Student: The target is the bacterial invasion protein IalB: MIKKLLNSITLLLLFSFTAVNAEELKQIGKYKDWQTMVLVEPTGTVCFAQSSPVLQAPKSNKRDARLFVTFRPGEKITDEISASPGYEFNQNNSVTATSGKNKIKFDIVQQGFAWIADNKIEKKMVNVMKKGSRIMITGYNQKGSQTIDHYSLLGFTKAYNAAKTACS

The starting minibinder is: ETVEELKKEQKEAQKKIKEKFIEWVKEFLKEKKDDEDIEELLELAFLLYKRLESSINIYYGIKILEAKEKEDD

Tutor: All structures and outcomes here are computed, so treat them as plausible estimates rather than measurements.

Student: The first mutant of the binder is I17→V/L52→H/I58→V/E66→R. On the target, I17 grazes Q111, L52 rests against Q110, Q111 and W115, I58 meets F48 and F68, and E66 pairs with R66. What happens?

Tutor: It ranks far worse than the start. V17 and V58 keep similar contacts, and H52 hydrogen-bonds to target Q111, but the new arginine faces target R66. Replacing a salt bridge with repulsion probably hurts, though the other changes may contribute.

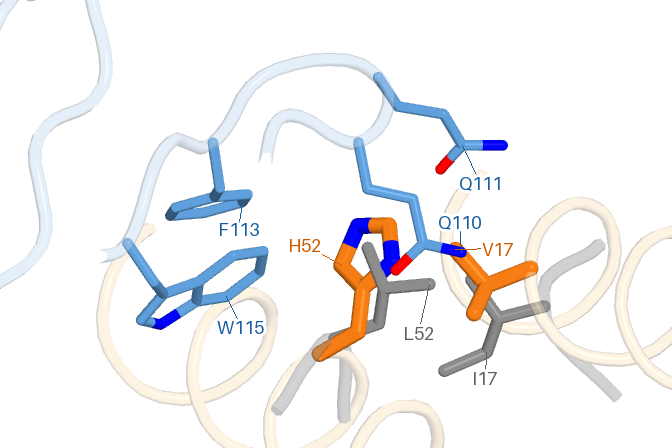
L52→H and I17→V near target Q110, Q111 and W115, with old side chains gray, new ones orange and target residues blue. Only one of the repeated predictions is pictured each time, with dashes for its possible hydrogen bonds; the description keeps to bonds found in a majority of the models.

Student: What about R51→D/E66→W? Binder R51 pairs with target E80 and leans on W115, while E66 has its bridge to target R66.

Tutor: This is a far poorer predicted binder, so the start remains the current lead. D51 pairs with target R72 but sits near the negative E80, and W66 only brushes target Q50. Losing both original charge pairs is a likely cause.

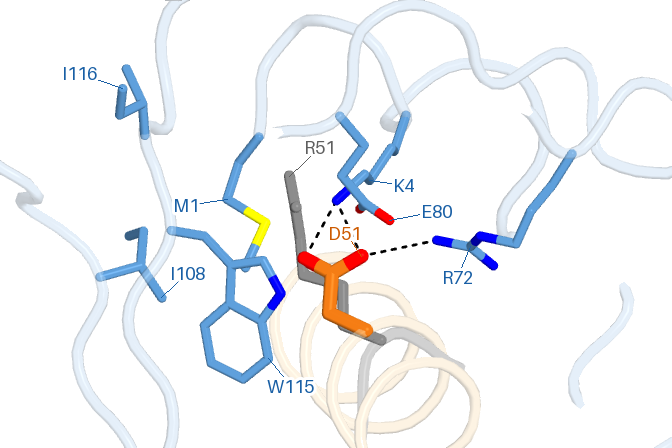
R51→D with target R72, E80 and W115.

Student: Next is K50→E/N57→K. K50 lightly touches target T43, R72 and E75, and N57 hydrogen-bonds to target E41.

Tutor: It ranks about the same and is not kept. K57 forms a salt bridge with target E41, while E50 approaches the like-charged target E75. The effects may cancel, or both may be small.

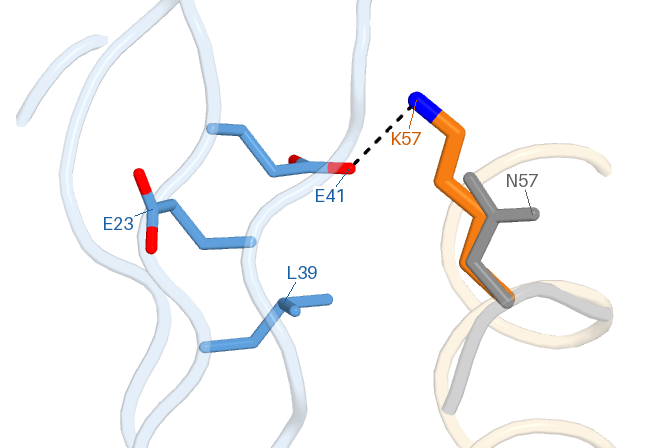
N57→K with target E23, L39 and E41.

Student: And R51→K/I58→L? These are the arginine at target E80 and W115 and the isoleucine on target F48 and F68.

Tutor: That ranks better and becomes the current lead. K51 preserves the salt bridge and also touches target I108, while L58 extends its contacts to target T70. Keeping charge and hydrophobicity while adjusting shape may improve the fit, but neither change can be credited alone.

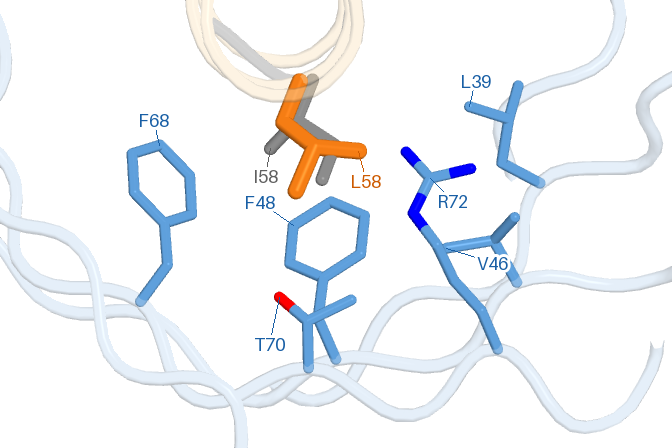
I58→L with target F48, F68 and T70.

Student: How does D35→Y/S54→D/L58→F/I62→L fare? D35 grazes target M1, S54 hydrogen-bonds to target R72, L58 sits as just described, and I62 meets target L25, M37, F48 and Q50.

Tutor: It is computed to be unfavorable and is dropped. Y35 reaches target L5, and F58 and L62 both touch more of the target. However, D54 pairs with target R72 close to the acidic E41 and E80, and binder S55 loses its hydrogen bond to target W115. Repulsion or crowding may outweigh the added contact.

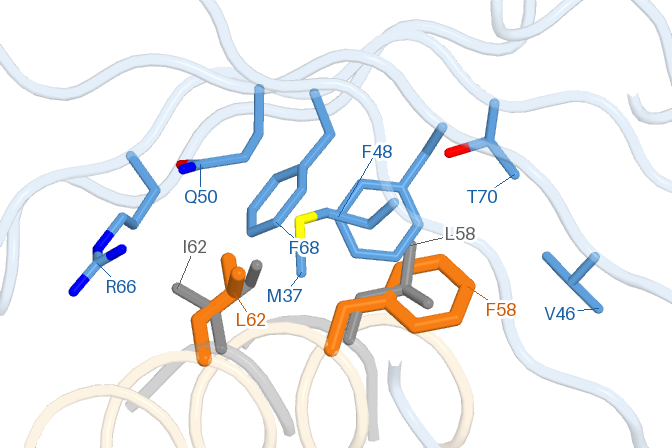
I62→L and L58→F with target M37, F48 and F68.

Student: What of K16→R/N57→K? In the current lead, K16 pairs with target E88, and N57 hardly reaches target E41.

Tutor: The ranking is essentially unchanged, and the current lead stays. R16 keeps the pairing, while K57 bridges to target E23 and E41 and rests on L39. The contacts don't explain why these additions bring no gain.

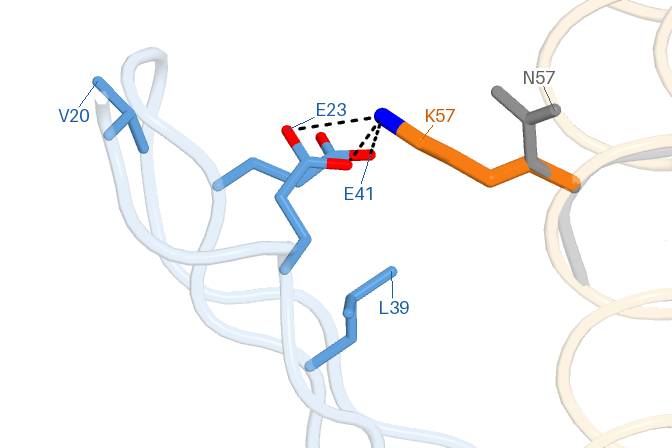
N57→K with target V20, E23, L39 and E41.

Student: Then N57→K/L65→K combines that change near target E41 with replacing a leucine that lies against target L25.

Tutor: It is computed to be neutral and is set aside. K57 makes the same bridges, and K65 settles against target M37. Lysine's long hydrocarbon stem may stand in for leucine.

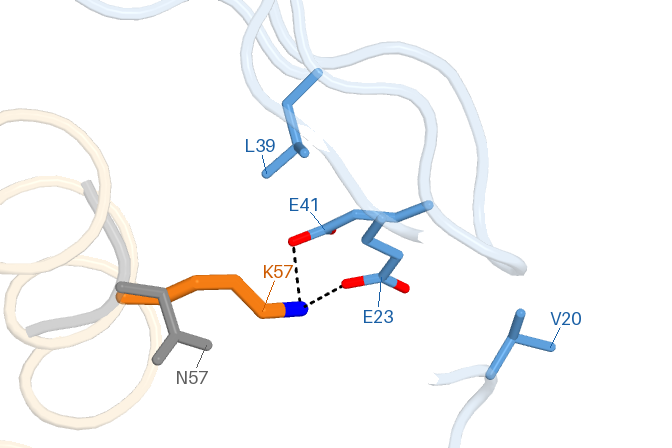
N57→K beside target E23, L39 and E41.

Student: What about L65→A/E66→N, at the binder's contact with target L25 and its salt bridge to target R66?

Tutor: This mutant ranks worse and is discarded. A65 and N66 scarcely reach those partners. Alanine is short and asparagine uncharged, so lost packing, lost attraction or both could be responsible.

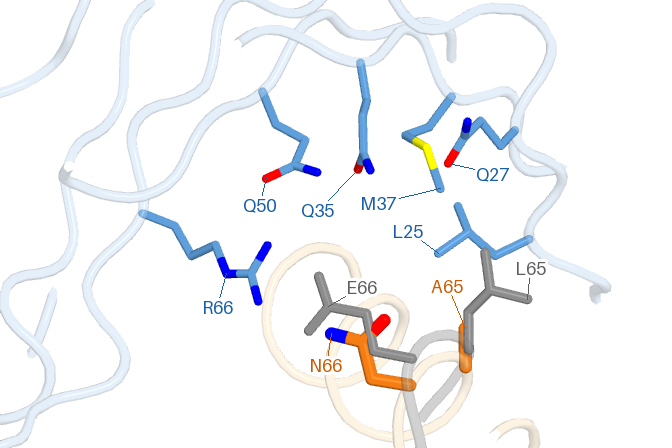
L65→A and E66→N with target L25 and R66.

Student: Next comes W24→T/I62→N/K63→Y/I64→M. W24 lies on target Q110, I62 occupies the patch around target M37 and F48, K63 pairs with target D64, and I64 grazes target A22.

Tutor: It ranks far worse, so the current lead stands. T24 and M64 make no lasting target contact, and Y63 hydrogen-bonds to target D64. N62 hydrogen-bonds to target Q50 and R66 but leaves the hydrophobic patch. That loss is a plausible cause, as is the missing tryptophan.

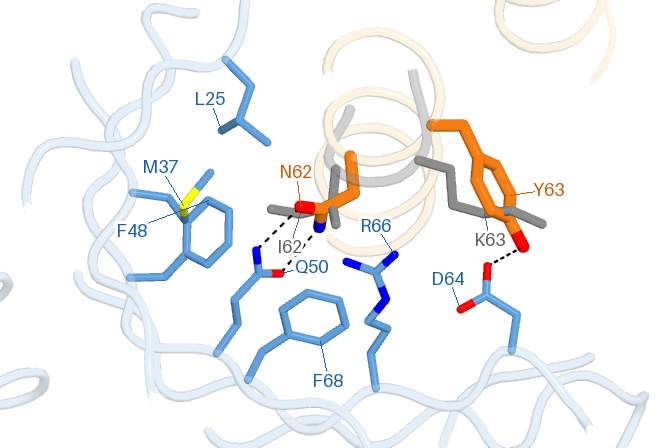
I62→N and K63→Y with target F48, Q50, D64 and R66.

Student: And K16→R/L52→T/I62→V/L65→K? K16 pairs with target E88, L52 meets target Q110, Q111 and W115, I62 covers that hydrophobic patch, and L65 touches target L25.

Tutor: This is a better predicted binder, and all four changes enter the current lead. Each new residue keeps those partners. R16 also reaches target Q111, which gains backbone hydrogen bonds with binder A13 and I17. Perhaps the smaller T52 lets the first helix settle closer, though no mutant isolates it.

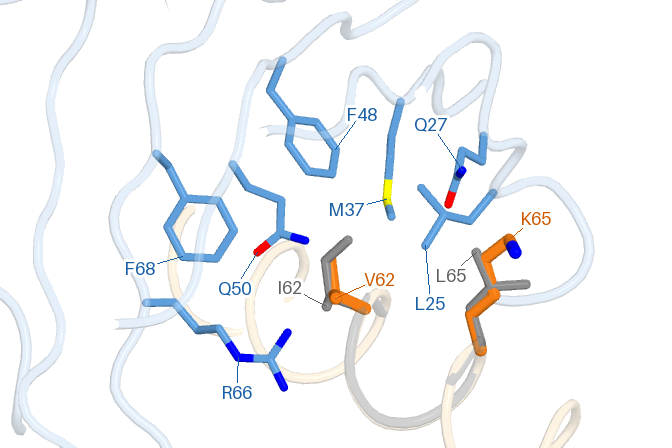
I62→V and L65→K with target L25, M37, F48 and Q50.

Student: How about F46→Y/K51→P? F46 rests on target L12, and K51 pairs with target E80 while touching W115.

Tutor: The pair is computed to be strongly unfavorable and is dropped. Y46 keeps its contact and P51 still meets target W115, but the salt bridge disappears. Proline also tends to distort helices, making it the likelier culprit.

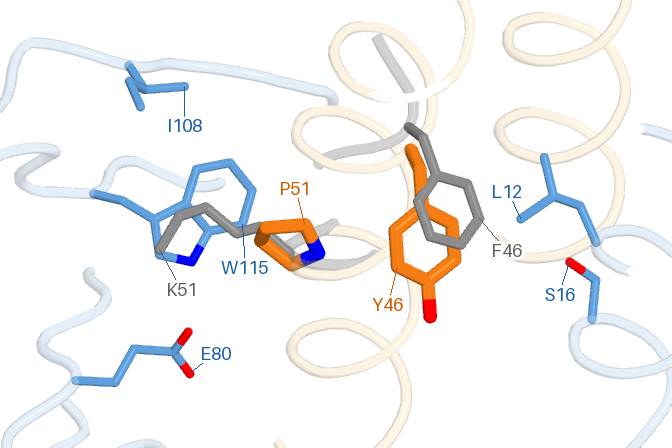
K51→P and F46→Y with target L12, E80 and W115.

Student: What does K63→I/K68→A do? K63 bridges to target D64, and K68 has no stable target partner.

Tutor: It ranks level with the current lead, which stays. I63 lies against target D64 and R66, and A68 remains out of contact. This salt bridge seems dispensable, at least when packing replaces it.

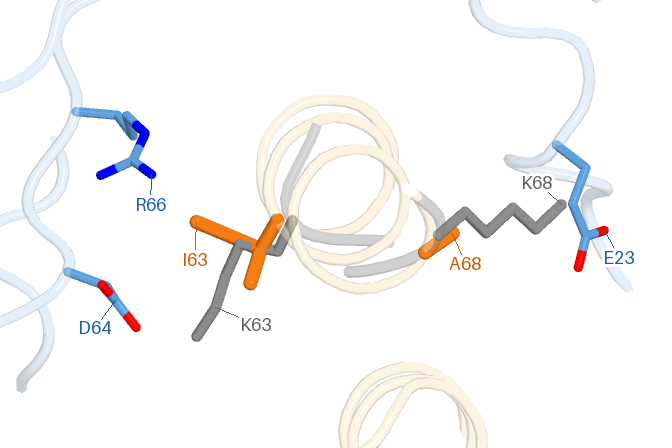
K63→I and K68→A with target E23, D64 and R66.

Student: Consider I22→V/E39→D/F46→V/N57→Q. I22 brushes target L13 and F46 lies on target L12, while E39 and N57 now lack steady partners.

Tutor: The ranking barely moves, and nothing is kept. D39 pairs with target K4 and Q57 hydrogen-bonds to target E41, but V22 and V46 lose their old contacts. Gains may offset losses, or these positions may matter little.

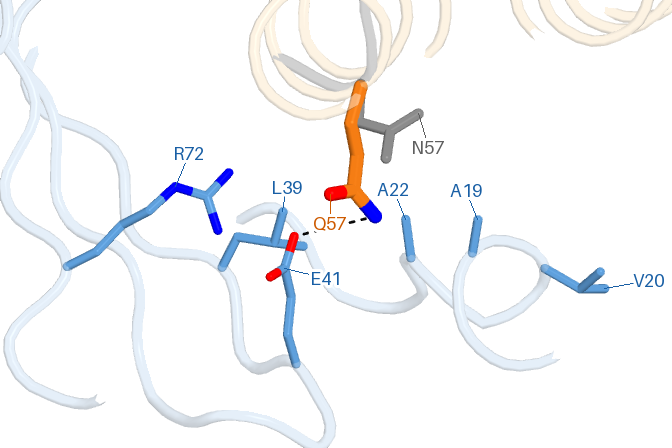
N57→Q with target L39 and E41.

Student: And A13→E/D35→S/L48→I/L58→V? A13 has its backbone bond with target Q111, D35 grazes target I2, L48 meets target Q110 and W115, and L58 covers target F48, F68 and T70.

Tutor: It is an equally good predicted binder, so the current lead remains. E13 adds a hydrogen bond to target Q111 but nears the acidic E88, S35 loses contact, and I48 meets target I108 and Q110. V58 gives up target T70 yet keeps both aromatic rings, which may be what matters there.

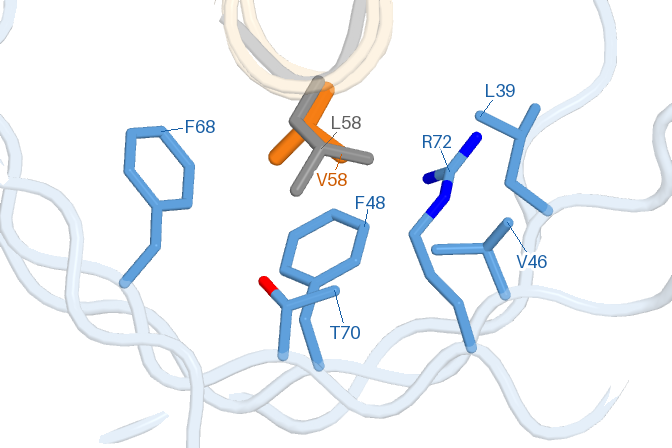
L58→V with target F48, F68 and T70.

Student: What about A13→G/I22→V/E39→T/K63→L? A13 bonds with target Q111, I22 skims target L13, E39 has no steady partner, and K63 pairs with target D64.

Tutor: These changes are computed to be neutral and are not carried forward. G13 keeps the backbone bond, V22 and T39 make no stable contact, and L63 rests on target D64. Again, binder position 63 appears not to need a charge.

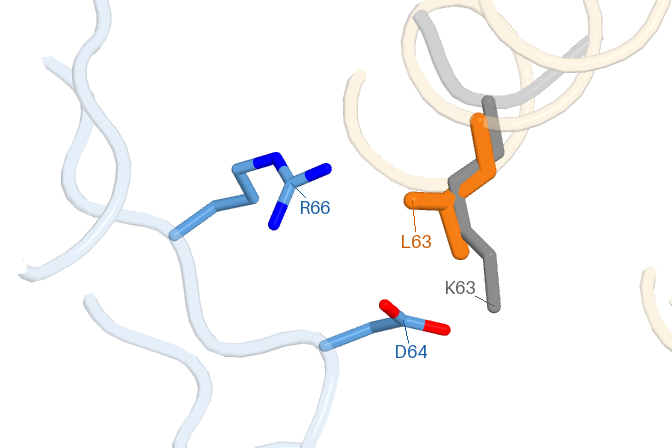
K63→L with target D64 and R66.

Student: How does Q14→E/R16→Q/Y49→A/T52→S fare? Q14 has no regular partner, R16 meets target E88 and Q111, Y49 hydrogen-bonds to target S16, and T52 sits against target Q110, Q111 and W115.

Tutor: It ranks worse and is discarded. E14 stays out of contact, Q16 loses the salt bridge, A49 trades its hydrogen bond for contact with target F15, and S52 hardly reaches its partners. Binder I17 also lets go of target Q110 and Q111. That region probably loosens, though the blame can't be assigned to one change.

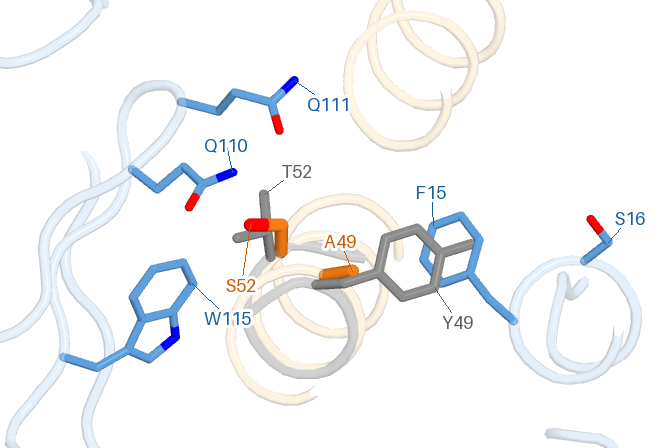
T52→S and Y49→A with target S16, Q110, Q111 and W115.

Student: Which design is best overall?

Tutor: The current lead, carrying K16→R/R51→K/L52→T/I58→L/I62→V/L65→K, ranks far better than the start and has a confidently predicted interface. Its sequence is: ETVEELKKEQKEAQKRIKEKFIEWVKEFLKEKKDDEDIEELLELAFLLYKKTESSINLYYGVKIKEAKEKEDD

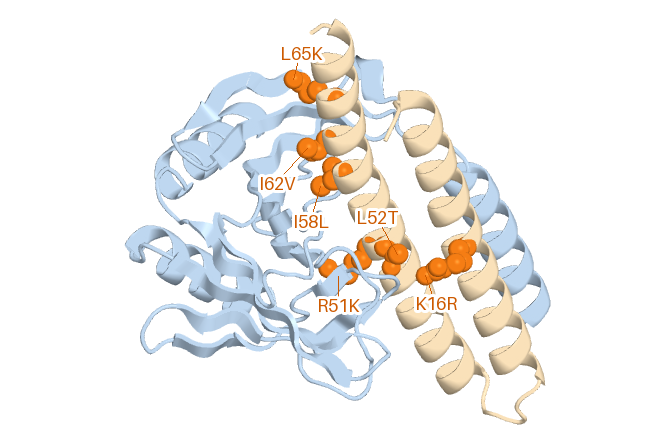
The final complex, with the target pale blue, the binder pale orange and side chains that differ from the start as orange spheres.

Student: So what does this target want from a binder?

Tutor: The predictions favor moderately sized aliphatic side chains at binder positions 58 and 62, covering target L25, M37, F48 and F68. Alongside them, binder L48, T52, S55, I56 and Y59 cover the surface around target Q110, F113 and W115, while A13, I17 and W24 meet target Q110 or Q111. Threonine appears to suit position 52, where serine may be too small.

They also favor matched charges: lysine or arginine at binder positions 51 and 16, facing target E80 and E88, and glutamate at 66, facing target R66. Binder positions 39, 57 and 63 tolerate variety, and 65 accepts leucine or lysine.

Because the changes come in groups, the warnings are inferences. Avoid removing or reversing those matched charges, putting proline in the second helix, making position 62 polar, or assuming that bulkier residues and extra contacts will improve predicted binding.